The target is nicotinamide-nucleotide adenylyltransferase from Archaeoglobus fulgidus. Its site combines a largely hydrophobic helical patch with strands and loops bearing polar and charged side chains, including several arginines.

Target sequence: MRAFFVGRFQPYHLGHHEVVKNVLQKVDELIIGIGSAQESHSLENPFTAGERVLMIDRAVDEIKRELGIDKKVYIIPLEDIYRNSLWVAHVCSMVPPFDVVYTNNPLVYRLFKEAGFKVMHTKMYNRNEYHGTEIRRKMLEGEDWEKYVPESVAEIIKEIDGIKRLRDISGRDF

Starting minibinder, 82 residues: MKYKDPFTLVEMLEDLADKFLKEKEGITDEEFSKVDDKTLAELAKKFLDYAKEQGMGKYFEEMLFTEEGMLLFMSFKREELQ

Backbone model:
């Protein structure tokens, strides 16, 4: 059984990590779609699709080691097509076939459900702690953001000087 | 512009729903997590009107901006607080 899970991952955080860990225990293979792949170097979308692929790849390696599993994970950038009613067909053209969609996004849920897919709601019990907007605000303002992402993701963000990138984009004195 | 990707659009709705529940309805997260389905449907209808008043009207062509769509949105929000 192959599952599909999609997010922006700006950045991949512990909320996403818990979902991926849980889904990998239920399915044989996982497709992780990176939404809005064309966006980078903005306050809302600081990281490139390639940087996000690396973050997710390293985070998945952590899960595989932790759980002692060797399941295939596809990581596929998906650009916006600026028409949500056509988005499911676009996804299906870009990724391997899949049997089930996991999402906590009600618009994604509805789009796939109306297209006739099996869709599962993924719960995120600590969702107020794991919110991309709040994590990016912490990065910008010098607050402790590292505890909200996997260790490997924090390392990548530091290696690419991601905090400086975000601050430079903001135009604020730090 | 009329288009927002599904992730940004839902984030905007989540922020707006937090404001709606706290400031307009006076409902805490704990209280909201326990509302029955009838109350949830009433809140979803009110929230749709509230979202229109708060400037989300340019996105009302998206399928989430119906009573059914808002009920789904509010159902996910309630479930994730349980």

All structures and binding outcomes here are computed, not measured. Mutations are always in the binder, and target residues are marked as such.

The first mutant is F7E+E11D+M63P. Phe7 rests against target Val6, Gly7, Arg8 and Val108, Glu11 bonds to target Arg8 and Thr133, and Met63 meets target Leu107, Arg110 and Leu111. Predicted binding worsens greatly. No reliable pose emerges, so the three effects cannot be separated.

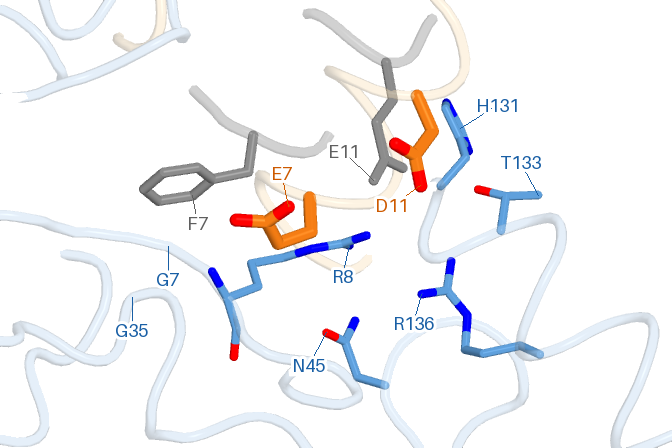
F7E and E11D overlaid on the earlier pose near target Arg8 and Thr133, with old side chains gray, new ones orange and target residues blue. Only one of the repeated predictions is pictured each time, with dashes for its possible hydrogen bonds; the text counts only contacts that most of the models share.

Consider E80Y, in helix 4, where Glu80 hydrogen-bonds to target His121 and touches target Arg127. It is predicted to hurt binding badly. Tyrosine lies against target Asn104 and Arg127 but gives up the histidine bond, and binder Lys4 loses its backbone bond to target Asn84. The ring probably cannot repay those losses.

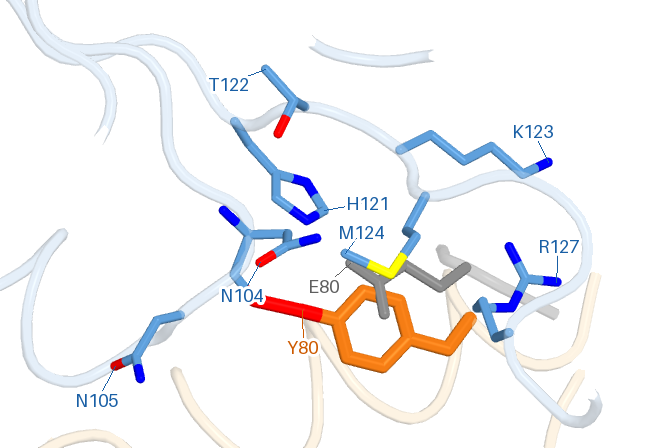
E80Y beside target Asn104, His121 and Arg127.

E62Q alters a loop residue with no lasting target contact. The computed call is a loss. Gln62 hydrogen-bonds to target Asn84 while binder Lys4 and Pro6 let go of it, apparently a poor exchange.

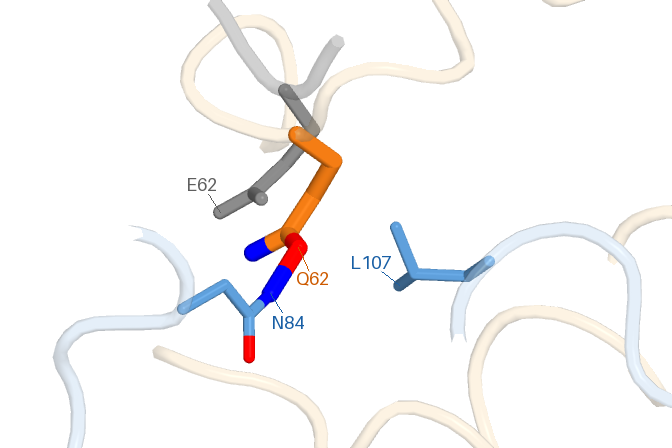
E62Q with target Asn84 and Leu107.

Y3R+F7D+E68D replaces Phe7 again, along with Tyr3, which leans on target Asp80 and Tyr82, and Glu68, which pairs with target Arg110. In silico, affinity should fall steeply. The mutant has no dependable placement, leaving the cause unresolved.

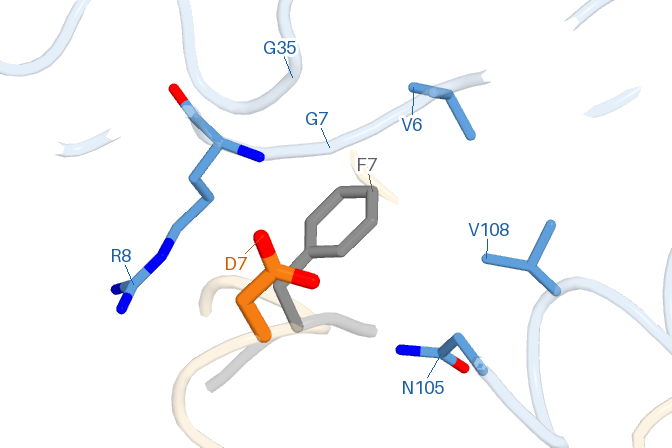
F7D overlaid on the earlier pose near target Val6, Arg8 and Val108.

F76Q changes a helix 4 residue nestled among target Asn104, Asn105, Pro106, Tyr109 and His121. When it is introduced, modelled binding is greatly weakened, and no convincing complex forms. A flexible, polar glutamine presumably cannot replace the ring's broad nonpolar surface.

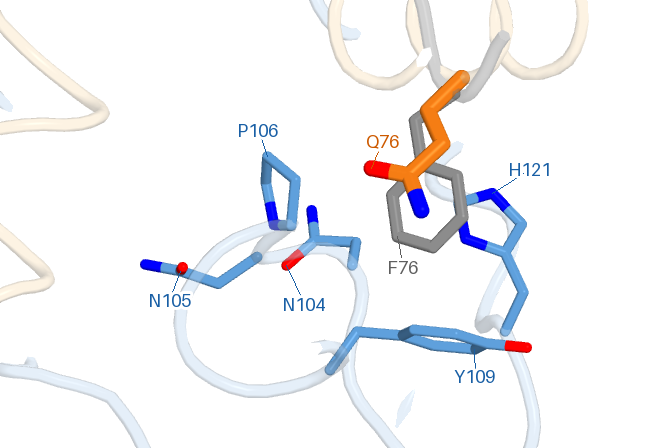
F76Q among target Pro106, Tyr109 and His121.

In K77S+E79T+E80T, Lys77 has no regular partner, while both glutamates hydrogen-bond to target His121. The mutant is predicted to be far looser than the best design so far. Its pose is uncertain, though threonines may be too short to reach the histidine.

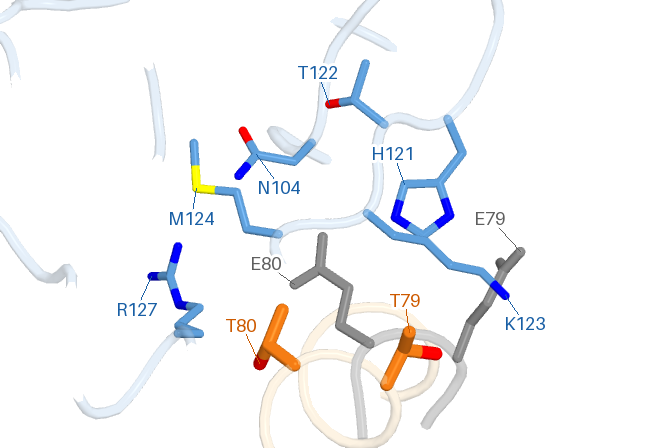
E79T and E80T near target His121, Lys123 and Arg127.

Next is E62S+G69D+E80Y. Glu62 is unengaged, Gly69 grazes target Arg110, and Glu80 holds target His121. Predicted binding worsens sharply. Ser62 stays free, Asp69 forms a salt bridge with target Arg110, and Tyr80 bonds to target Asn128. The bonds to target His121 and Asn84 vanish, as with E80Y alone, which may account for the drop.

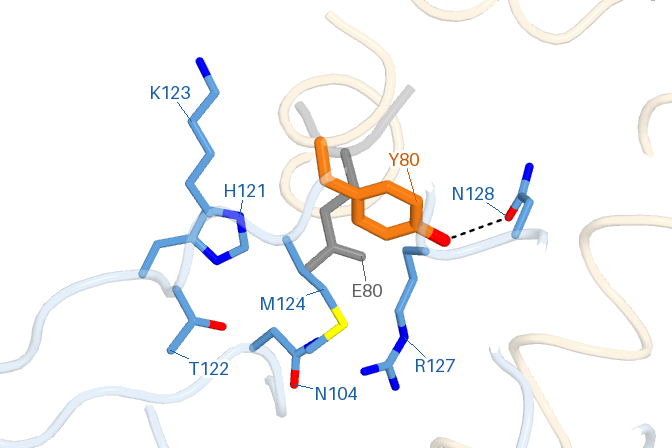
E80Y near target His121, Arg127 and Asn128.

Take K77R, at the helix 4 lysine that lacks a stable contact. It is predicted to help binding greatly and is carried forward. Arg77 sits near target Arg127, a like charge, so its own contacts do not explain the gain. The binder may settle differently: Asp5, Phe7 and Val10 gain target Asp80, Gly35 and Leu107 respectively, while Tyr3 and Pro6 shed some packing.

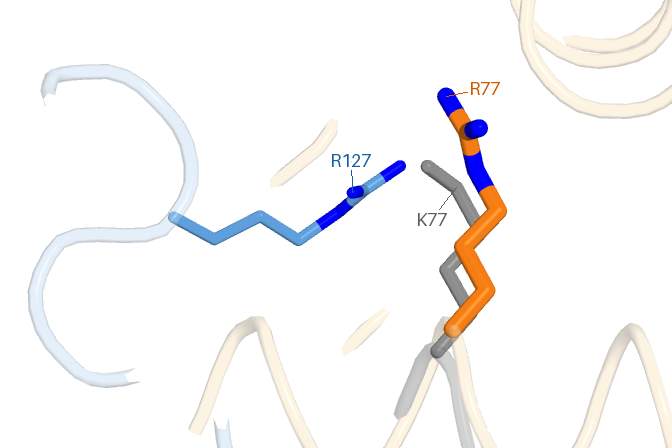
K77R beside target Arg127.

E14W+E61D+L64F is built on the Arg77 design, where Glu14 pairs with target Arg127, Glu61 hydrogen-bonds to target Asn84, and Leu64 touches that same asparagine. The computed call is a large loss. Trp14 meets target Arg127 and Asn128, and Phe64 covers target Pro106, Leu107 and Arg110, but the shorter Asp61 disengages. The lost polar bonds plausibly outweigh the added aromatic packing.

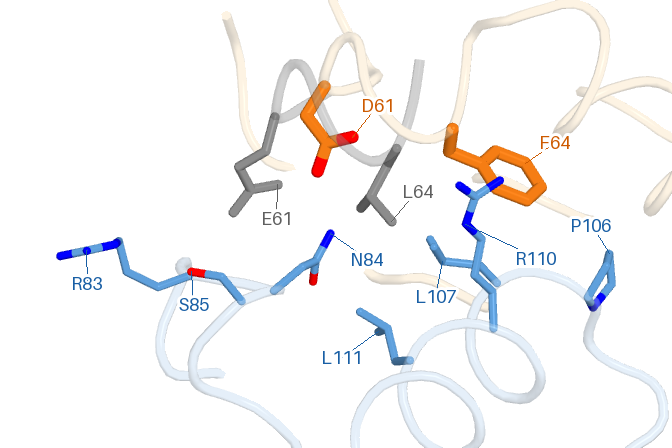
L64F and E61D with target Asn84, Pro106, Leu107 and Arg110.

For Y3A+V10M+L72I, Tyr3 now only brushes target Tyr82, Val10 sits on target Asn105, Pro106 and Leu107, and Leu72 on target Pro106 and Tyr109. In silico, affinity should drop substantially. Ala3 is detached, Met10 misses target Leu107, and Ile72 only skims the surface. Binder Lys4 and Pro6 also release target Asn84, suggesting a generally poorer fit.

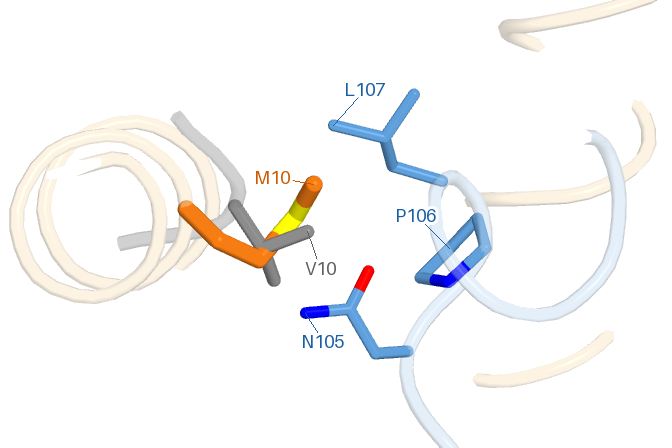
V10M against target Asn105, Pro106 and Leu107.

F7E+G69F+L72I changes Phe7, surrounded by target Val6, Gly7, Arg8, Gly35, Trp87 and Val108; Gly69, at the edge of target Arg110; and Leu72, on target Pro106 and Tyr109. With these introduced, modelled binding improves, and all three join Arg77 in the best design so far. Glu7 engages both the charge and the backbone of target Arg8. Phe69 lies across target Pro106, Leu107 and Arg110, Ile72 meets target Pro106, Tyr109 and Arg110, and Tyr3 regains target Asp80 and Tyr82. Charge pairing and a ring where glycine offered no side chain could both help. None is isolated, however, and F7E and L72I also occur in losing mutants.

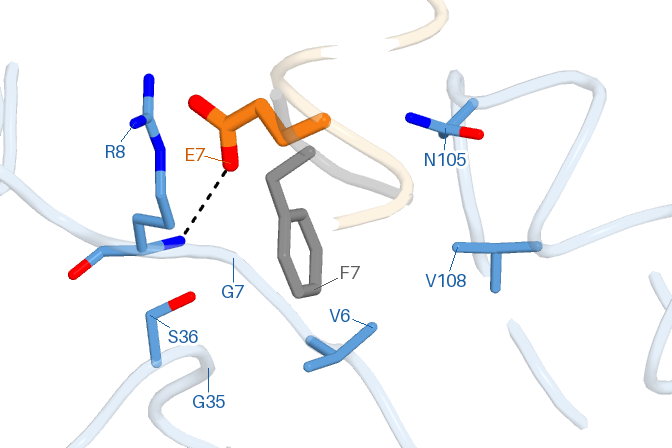
F7E near target Gly7, Arg8 and Val108.

Y3S+E7Y+R77W replaces Tyr3 on target Asp80 and Tyr82, Glu7 on target Arg8, and Arg77, which lightly touches target Arg127. The predicted result is a looser binder. Tyr7 contacts target Val6, Arg8 and Gly35, and Trp77 leans on target Arg127, while Ser3 hardly reaches the target. Losing polar bonds to target Arg8 and Asp80 is a likely cost.

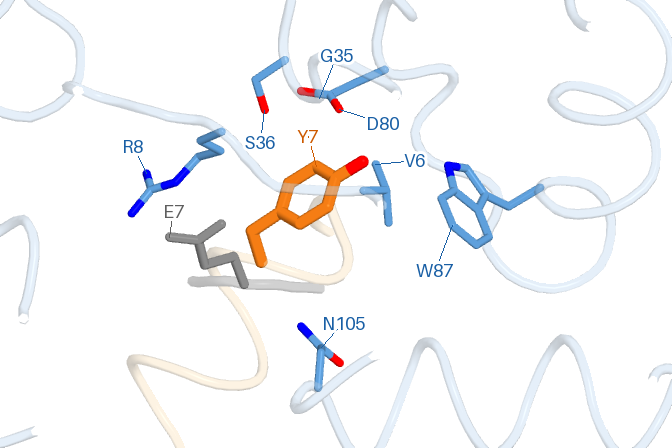
E7Y among target Val6, Arg8 and Gly35.

In E11D+E61K+R77M, Glu11 pairs with target Arg8, Glu61 bonds to target Arg83, Asn84 and Ser85, and Arg77 grazes target Arg127. Predicted binding worsens greatly. Asp11 keeps its salt bridge and Met77 its faint contact, but Lys61 leaves the target loop, perhaps repelled by its arginine. Binder Thr8 also loses a hydrogen bond to target Arg8, so the charge reversal may not act alone.

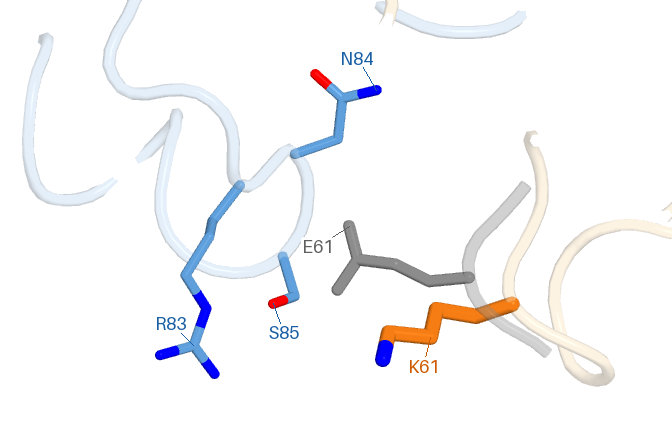
E61K by target Arg83, Asn84 and Ser85.

Turn to E79Q, where Glu79 hydrogen-bonds to target His121 and touches target Lys123. Predicted binding is essentially unchanged, and Glu79 stays. Glutamine keeps the histidine bond and adds a backbone hydrogen bond with target Lys123, suggesting that the negative charge is dispensable.

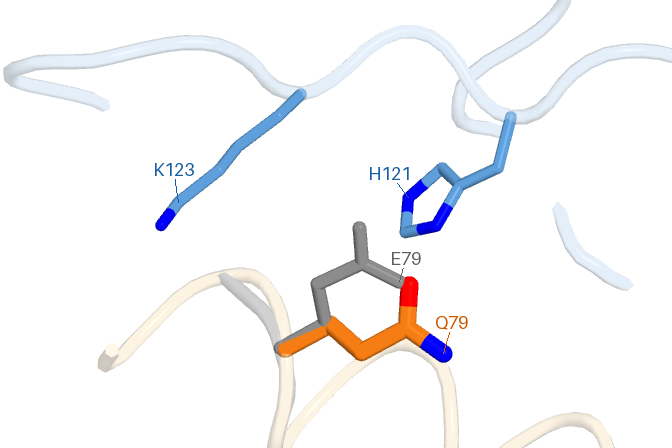
E79Q with target His121 and Lys123.

T66W enlarges a loop residue in marginal contact with target Arg110. The computed call is a large loss. There is no trustworthy pose to explain it, although the bulky indole might crowd the interface or distort the loop.

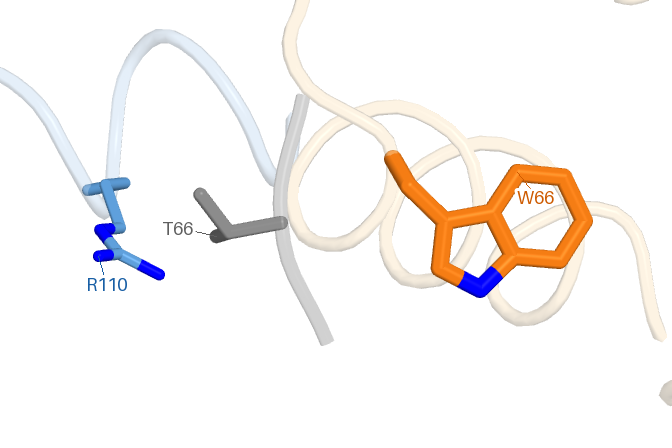
T66W near target Arg110.

F73R replaces a helix 4 ring resting on target Pro106. In silico, affinity should fall sharply. Arginine still touches the proline, so contacts alone do not explain this. A positive charge may be costly on this nonpolar patch.

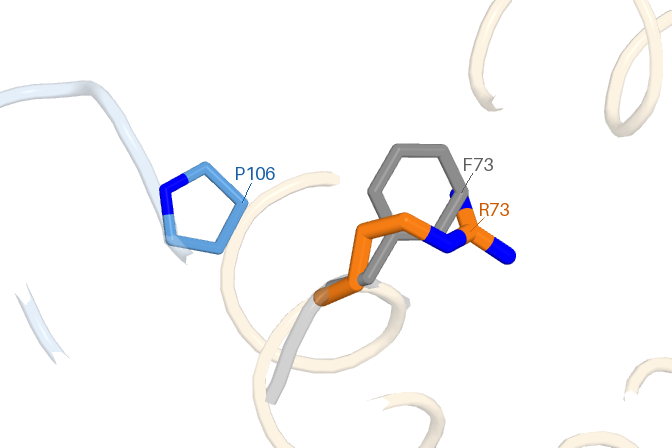
F73R against target Pro106.

The best design overall is F7E+G69F+L72I+K77R, with a confidently modelled interface and far better predicted binding than the start.

Final sequence: MKYKDPETLVEMLEDLADKFLKEKEGITDEEFSKVDDKTLAELAKKFLDYAKEQGMGKYFEEMLFTEEFMLIFMSFRREELQ

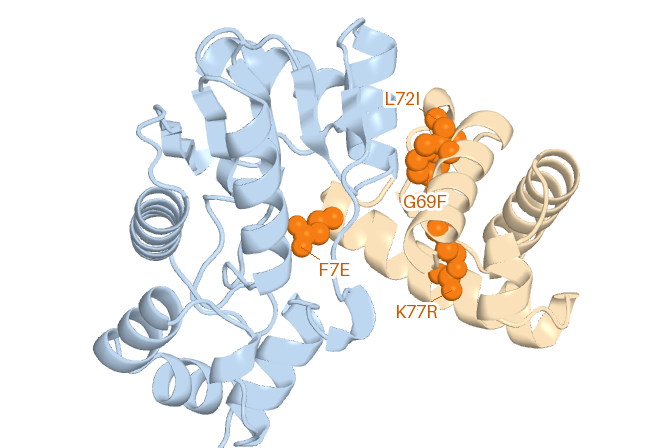
The final complex, with the target pale blue, the binder pale orange and side chains that differ from the start as orange spheres.

The predictions favor a hydrophobic center over target Pro106, Leu107 and Tyr109. Single mutations support keeping binder Phe73 and Phe76, while Phe69 and Ile72 are supported only as part of a combination.

Around that center, they favor acidic side chains facing target arginines: Glu7 and Glu11 at target Arg8, Glu61 at target Arg83, and Glu68 at target Arg110. Target His121 suits hydrogen-bond partners, with glutamate at binder position 80 and glutamate or glutamine at 79. Arginine is preferred over lysine at binder position 77, for unclear reasons.

The predictions argue against polar replacements for the central rings, tryptophan at 66, tyrosine at 80 and, less certainly, a shorter or positive side chain at 61. Changes that pull binder Lys4 and Pro6 away from target Asn84 also repeatedly accompany weaker predicted binding.